Reading a nanobody interface with an arsenate reductase family protein

Target, an arsenate reductase family protein from Bacillota: MKTLFICYPKCSTCQKAKKHLIEAAVEFEEQHIVNSTPTSEQLKKYHEMSGLPLKRLFNTSGNSYKALNLKDKFDSLSDQEAYDLLASDGMLIKRPILVLENQVFFGYNKDQWPQ

Starting nanobody (VHH): QVQLQESGGGLVAAGGSLRLSCAASGNISGIIEYGWYRQAPGKERELVASIFIRFITFYADSVKGRFTISRDNAKNTVYLAMASLKPEDTAVYYCAAKDRDSGGGFFRGPDAADYWGQGTQVTVSS

A model of the two together, with the target as the first chain:
Amino acid sequence: MKTLFICYPKCSTCQKAKKHLIEAAVEFEEQHIVNSTPTSEQLKKYHEMSGLPLKRLFNTSGNSYKALNLKDKFDSLSDQEAYDLLASDGMLIKRPILVLENQVFFGYNKDQWPQ
Amino acid sequence: QVQLQESGGGLVAAGGSLRLSCAASGNISGIIEYGWYRQAPGKERELVASIFIRFITFYADSVKGRFTISRDNAKNTVYLAMASLKPEDTAVYYCAAKDRDSGGGFFRGPDAADYWGQGTQVTVSS
Repeated sequence: MKTLFICYPKCSTCQKAKKHLIEAAVEFEEQHIVNSTPTSEQLKKYHEMSGLPLKRLFNTSGNSYKALNLKDKFDSLSDQEAYDLLASDGMLIKRPILVLENQVFFGYNKDQWPQ
Repeated sequence: QVQLQESGGGLVAAGGSLRLSCAASGNISGIIEYGWYRQAPGKERELVASIFIRFITFYADSVKGRFTISRDNAKNTVYLAMASLKPEDTAVYYCAAKDRDSGGGFFRGPDAADYWGQGTQVTVSS
């Protein structure tokens, strides 16, 4: 199964995460989170595979999140509305995303990623 | 299939107000963004305002503070309230909609929408 690494190449966390995968000899495909943003359907699948609360899919410290005033509106979003919103602006998505056969990570986690 | 029907256009004096309506029908459950575009003679269509989902709005700089987009989910109707109208606002106004499956992001370009209404003329006299 080919691992998928979805990232923003200019992000320092994404650069650290990519180095981790290379040093662990993990074979992966790279996807640009802005130029090739995951679809609503893909984000639903990744969310389910991650086991995370919905808010953890969002880049809550990012400028796009702040500009939309999502902090005040988040509790009113349905799951589908959230996936549609994330799919419409890749800068809203918590990055990087690591897609494994049976698990998806949002954000870099050195201790839990493949070694 | 989605159908969009505009109404509320007409002739108004400069400084006046109009409210445009766009009734949406058909298979609209997948629509994630509605918007209003306008096209003056000899010009490209331009995005005037949009509403994403239920409450995330965008406005062209030329209309900020004068125009308000809103949506009535129970009636499947999108509105454009236009105040302080100027002769430069004279154009055919088109309702537009974007399906979640079409890809891309928010409305950005003149051809970003999946569905278009027939248009309604707004004429602002000096």

The site lies mainly on target helices and adjoining loops. It combines greasy Leu68, Leu77 and Leu85 with acidic Glu81 and Asp84 and polar Ser88. The nanobody meets it with CDR1 (residue 32), CDR2 (the 50s) and CDR3 (98 onward), numbered sequentially along the chain. Every structure and outcome here comes from computer prediction, with nothing measured in the laboratory. Each round makes substitutions in the template, the best design so far, and is judged against it.

Q: Binder Thr57, Phe58 and Phe107 have no stable contact with the target. What does p.Thr57Glu/p.Phe58Leu/p.Phe107Ile do?

A: It is expected to reduce affinity sharply, so the template stays. The new residues make no stable contact either. Binder Phe106 gains a backbone hydrogen bond with target Ser88 and binder Arg100 leaves target Gln80, which hardly explains so large a drop.

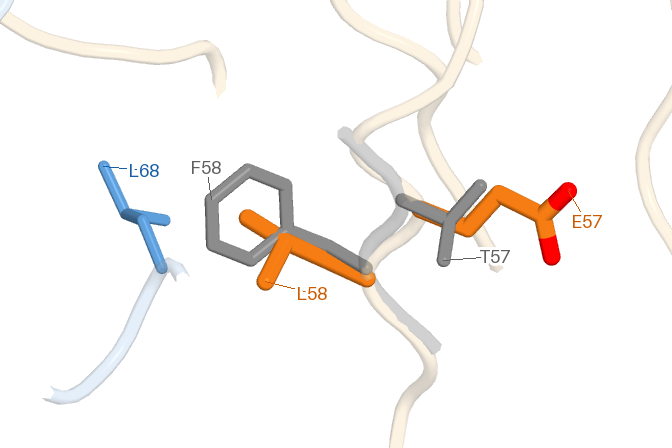
p.Thr57Glu/p.Phe58Leu near target Leu68, with old side chains gray, new ones orange and target residues blue. In every panel, a dashed line is a polar contact in that particular model; the discussion ignores those that don't recur across predictions.

Q: Binder Ile32 rests on target Asp84, while binder Arg54 forms a salt bridge with Glu81 and a hydrogen bond to the Ser76 backbone. How does p.Ile32Asn/p.Arg54Asn fare?

A: It scores far below the template and cannot be placed reliably on the target. Asparagine lacks arginine's reach and charge, a plausible cause, though making position 32 polar may also matter.

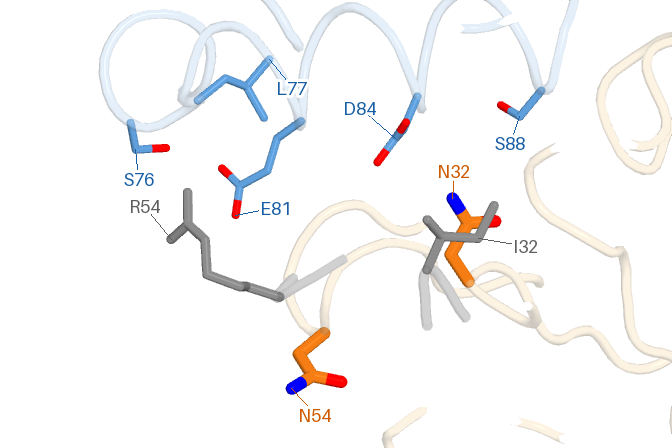
p.Ile32Asn/p.Arg54Asn with target Ser76, Glu81 and Asp84.

Q: Binder Phe52 lies against target Asp84, Leu85 and Ser88, Ile53 meets Glu81, and Ala113 has no lasting contact. What follows from p.Phe52Ile/p.Ile53Val/p.Ala113Tyr?

A: The modelled interface improves, and this becomes the template. The pose shifts: Ile52 only grazes target Leu68 and Leu85, Val53 touches Glu81 and Leu85, and Tyr113 stays clear. Binder Ile32 also reaches Leu85, and Phe55 reaches Ser76. Smaller side chains may let CDR2 settle differently, but no single substitution can be credited.

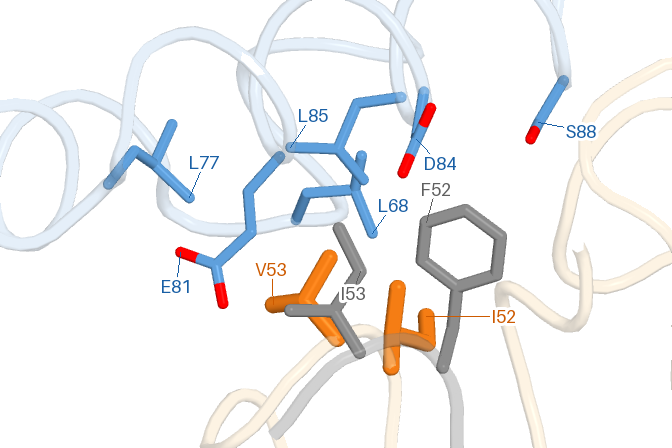
p.Phe52Ile/p.Ile53Val with target Leu68, Glu81, Asp84, Leu85 and Ser88.

Q: Binder Phe58 now touches target Leu68. Binder Arg100 lies against Ser40, forms a salt bridge with Asp84 and bonds through its backbone to Ser88. What about p.Phe58Tyr/p.Arg100Thr?

A: The variant is expected to be a weaker binder and is dropped. Thr100 keeps the backbone bonds and still touches Asp84, but loses the salt bridge and Ser40. Tyr58 leaves Leu68. Either the lost charge pair or the lost hydrophobic contact could be responsible.

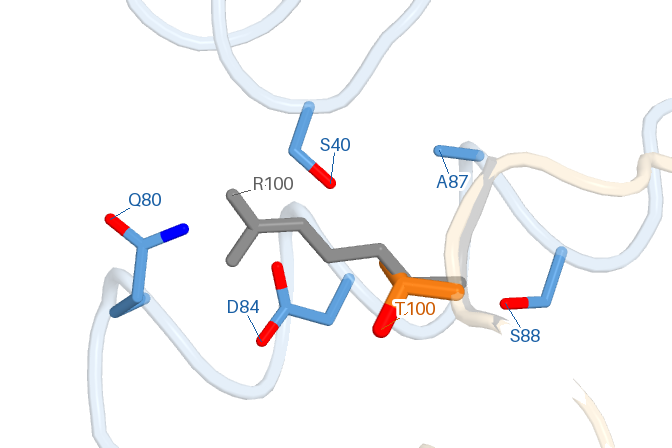
p.Arg100Thr with target Ser40, Asp84 and Ser88.

Q: Binder Ile52 brushes target Leu68 and Leu85, and Phe106 nestles against both, plus Ser88 and Asp89. What is the effect of p.Ile52Phe/p.Phe106Arg?

A: The modelled interface deteriorates badly, leaving the template unchanged. The pose moves and Phe52 regains its original partners, but Arg106 only skims Leu68. A charged side chain probably covers these leucines poorly, although the two effects are not separated here.

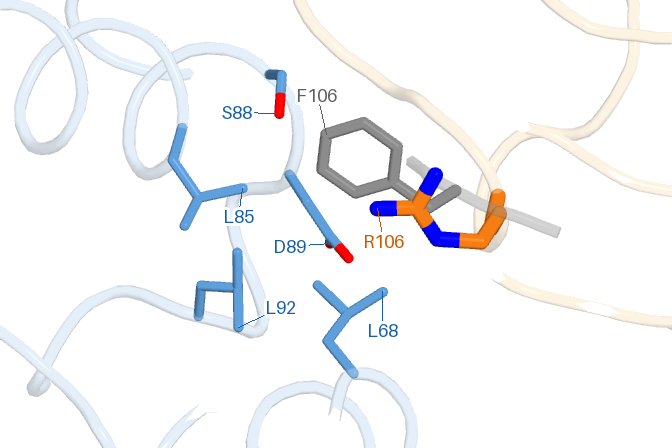
p.Phe106Arg with target Leu68, Leu85, Ser88 and Asp89.

Q: Binder Phe106 covers that same patch, while Arg108 has no regular partner. What if they trade side chains, in p.Phe106Arg/p.Arg108Phe?

A: The exchange is predicted to diminish binding greatly and is not kept. Arg106 forms a salt bridge with target Asp89, bonds to Ser64 and touches Met91. Phe108 finds Leu68, and binder Phe107 moves onto Leu85, Ser88 and Asp89. However, binder Arg100 and Gly105 each lose a backbone-to-backbone bond with Ser88. The new contacts apparently cannot replace the original loop arrangement.

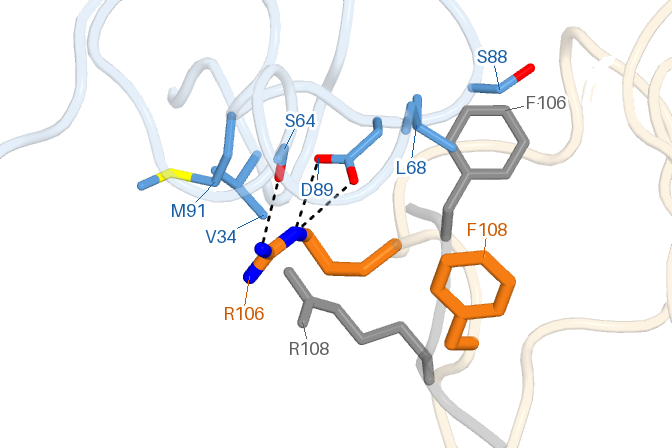
p.Phe106Arg/p.Arg108Phe with target Ser64, Leu68, Asp89 and Met91, the old binder overlaid on the new pose.

Q: Binder Arg100 pairs with target Asp84, and Phe106 sits on Leu68 and Leu85. How does p.Arg100His/p.Phe106His compare?

A: It scores far below the template, which stands. His100 retains Asp84 contact and a backbone bond to Ser88, without the salt bridge. His106 bonds to Ser88 and touches Asp89 but leaves both leucines. Histidine, mostly neutral yet polar, seems to supply neither the charge nor the greasy surface.

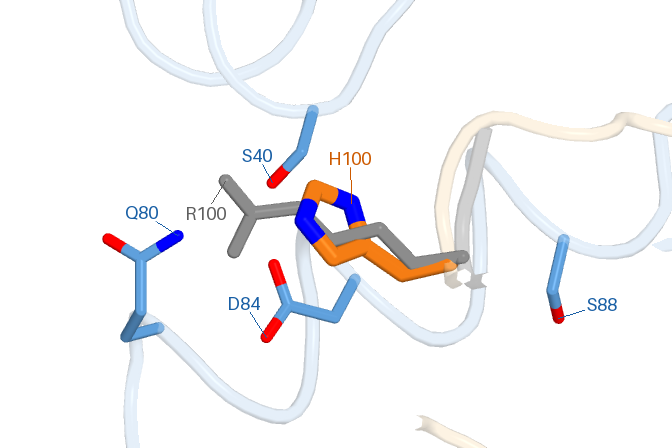
p.Arg100His with target Ser40, Asp84 and Ser88.

Q: Binder Gly104 lightly touches target Ser88, and Phe107 now leans on Ala67 and Leu68. What does p.Gly104Asn/p.Phe107Tyr bring?

A: This pair is expected to reduce affinity and is set aside. Neither new residue holds a contact, and binder Asp101 loses its packing against target Thr39. The added hydroxyl may suit the nonpolar patch poorly, or the loop may need glycine's flexibility.

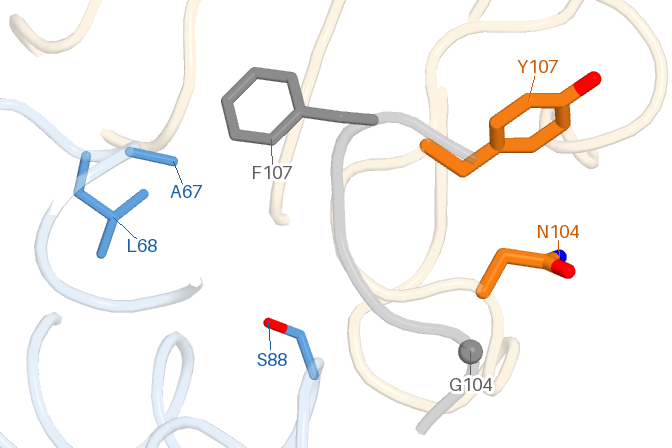
p.Gly104Asn/p.Phe107Tyr with target Ala67, Leu68 and Ser88.

Q: Binder Ile32 contacts target Asp84, Leu85 and Ser88. What happens with p.Ile32Val alone?

A: It is predicted to boost binding and joins the template. Val32 touches only Asp84, and binder Ile56 leaves target Lys73. The gain belongs to this substitution, though the contacts do not explain it. Removing a methylene group may relieve crowding.

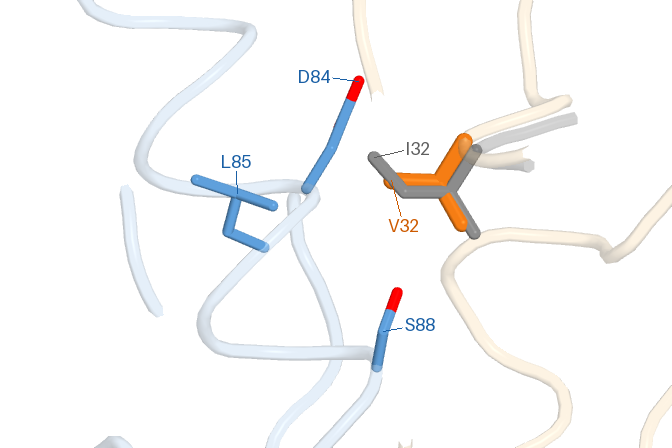
p.Ile32Val with target Asp84, Leu85 and Ser88.

Q: Binder Arg54 engages target Glu81 and Ser76, Lys98 touches Ser88, and Phe106 meets Leu85, Ser88, Asp89 and Leu92. What comes of p.Arg54Pro/p.Lys98Arg/p.Phe106Asp?

A: The design scores far below the template, with no trustworthy pose, and is discarded. Proline cannot form the salt bridge, and aspartate would put negative charge among leucines and beside target Asp89. Either could be costly, and Arg98's share is unknown.

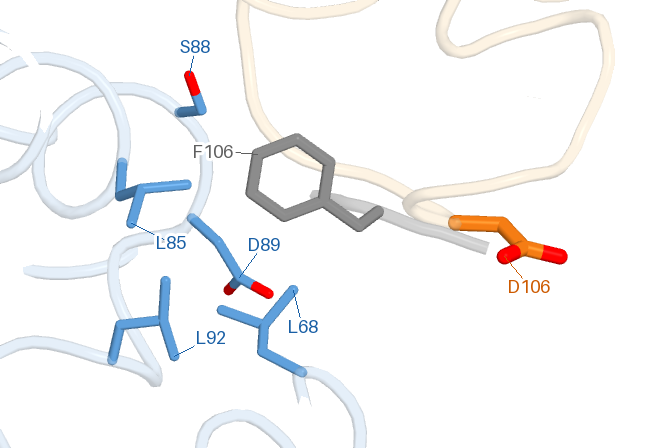
p.Phe106Asp with target Leu85, Ser88, Asp89 and Leu92, the variant overlaid on the template's pose.

Q: Binder Val53 sits against target Glu81 and Leu85, and Arg100 engages Ser40, Asp84 and Ser88. How does p.Val53Trp/p.Arg100Asn do?

A: A much weaker binder is expected, so the template holds. The binding position is too uncertain to read contacts from. Tryptophan may be too bulky where valine fits, and asparagine removes the charge facing Asp84.

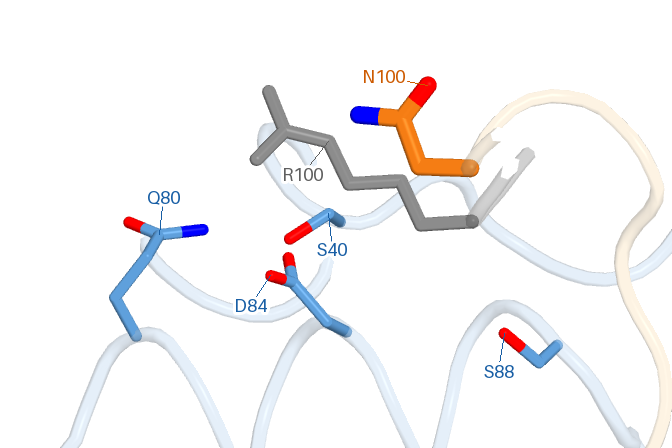
p.Arg100Asn with target Ser40, Asp84 and Ser88, the variant overlaid on the template's pose.

Q: Binder Phe58 touches target Ala67 and Leu68. Asp101 touches Thr39 and bonds to the Ser40 backbone, and Gly105 shares a backbone bond with Ser88. What results from p.Phe58Met/p.Asp101His/p.Gly105Asn?

A: The modelled interface deteriorates severely, and the substitutions are dropped. In a shifted pose, Met58 keeps Leu68, His101 just reaches target Glu41, and Asn105 makes only glancing contacts. Binder Arg100 loses Ser40 and its bonds to Ser88. CDR3 seems to have lost its footing, though the blame cannot be divided.

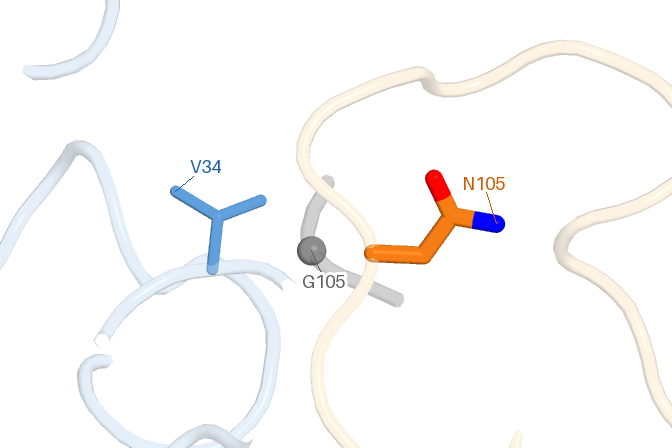
p.Gly105Asn near target Val34, the old binder overlaid on the new pose.

Q: Neither binder Thr57 nor Ala112 holds a contact with the target. What does p.Thr57Glu/p.Ala112Ile do?

A: It is expected to enhance affinity and becomes the template. Neither new residue makes a stable contact, but binder Arg54 adds a backbone hydrogen bond to target Glu81, and Ile56 returns to Lys73. The effect is presumably indirect. Since Glu57 is tolerated here, the opening round's drop more likely comes from position 58 or 107.

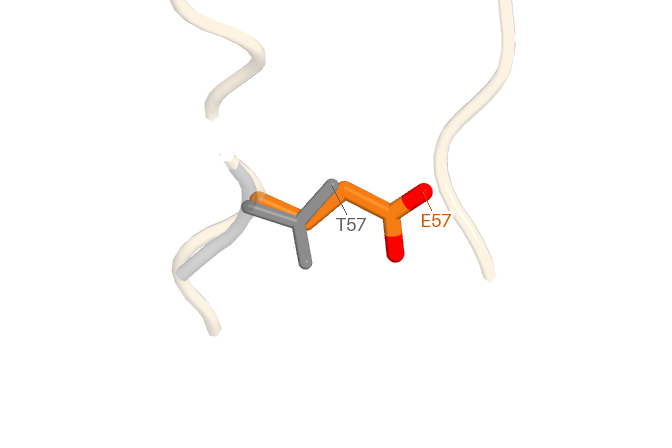
p.Thr57Glu, with no target residue near enough to draw.

Q: Binder Phe106 lies on target Leu68, Leu85, Ser88 and Asp89. What does p.Phe106Arg do by itself?

A: It is predicted to diminish binding markedly and is not adopted. Arg106 merely brushes Asp89, while binder Arg100 loses Ser40 and a bond to Ser88. This isolates position 106, suggesting that the ring both covers the leucines and steadies CDR3. It could also account for the earlier drops involving Arg106.

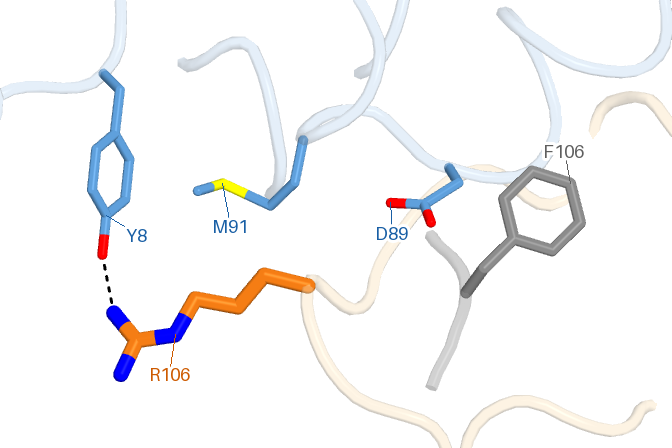
p.Phe106Arg with target Tyr8, Asp89 and Met91, the old binder overlaid on the new pose.

Q: Binder Asp101 rests on target Thr39 and hydrogen-bonds to the Ser40 backbone. What is the effect of p.Asp101Gly?

A: The variant scores far below the template, which remains. Gly101 bonds through its backbone to Ser88, and binder Arg108 gains a salt bridge with target Asp89, but Asp101's contacts vanish and Arg100 leaves Ser40. The aspartate probably pins this edge of CDR3, which neither glycine nor histidine reproduces.

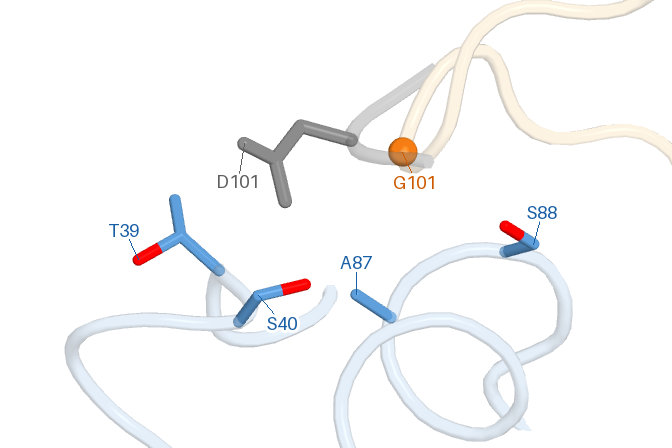
p.Asp101Gly with target Thr39, Ser40, Ala87 and Ser88.

The best design carries p.Ile32Val/p.Phe52Ile/p.Ile53Val/p.Thr57Glu/p.Ala112Ile/p.Ala113Tyr. It scores far above the starting nanobody, and its interface is predicted with confidence.

Final sequence: QVQLQESGGGLVAAGGSLRLSCAASGNISGIVEYGWYRQAPGKERELVASIIVRFIEFYADSVKGRFTISRDNAKNTVYLAMASLKPEDTAVYYCAAKDRDSGGGFFRGPDIYDYWGQGTQVTVSS

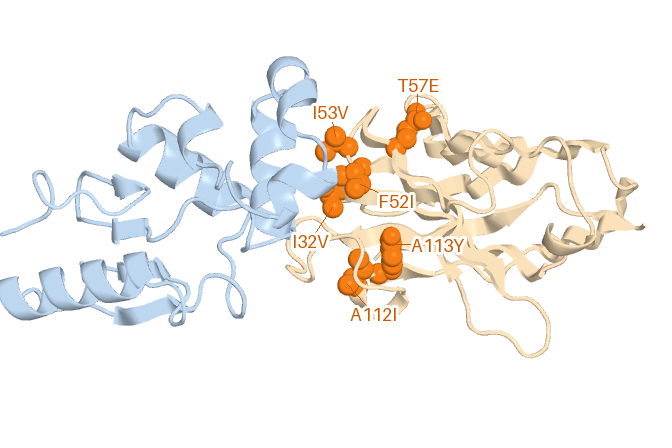
The whole final complex, with the target pale blue, the binder pale orange and side chains that differ from the start as orange spheres.

For this target, the predictions favor a hydrophobic center flanked by charge pairs and backbone hydrogen bonds. The clearest evidence is for binder Phe106 over target Leu68 and Leu85, binder Asp101 against the Ser40 backbone, and valine over isoleucine at binder position 32. Combined substitutions also point to binder Arg54 and Arg100 facing target Glu81 and Asp84, compact hydrophobic residues at 52 and 53, phenylalanines at 58 and 107 near Leu68, and glycines at 104 and 105 beside Ser88. Binder Phe55 and Ile56 lie against target Lys73 but are never varied.

The predictions argue against polar or charged residues at 106, removing Asp101 and, less directly, replacing either anchoring arginine or adding bulk at 53. Extra contacts alone are no guide, since a new salt bridge to target Asp89 appears in much weaker predicted binders whose CDR3 has lost its original anchors.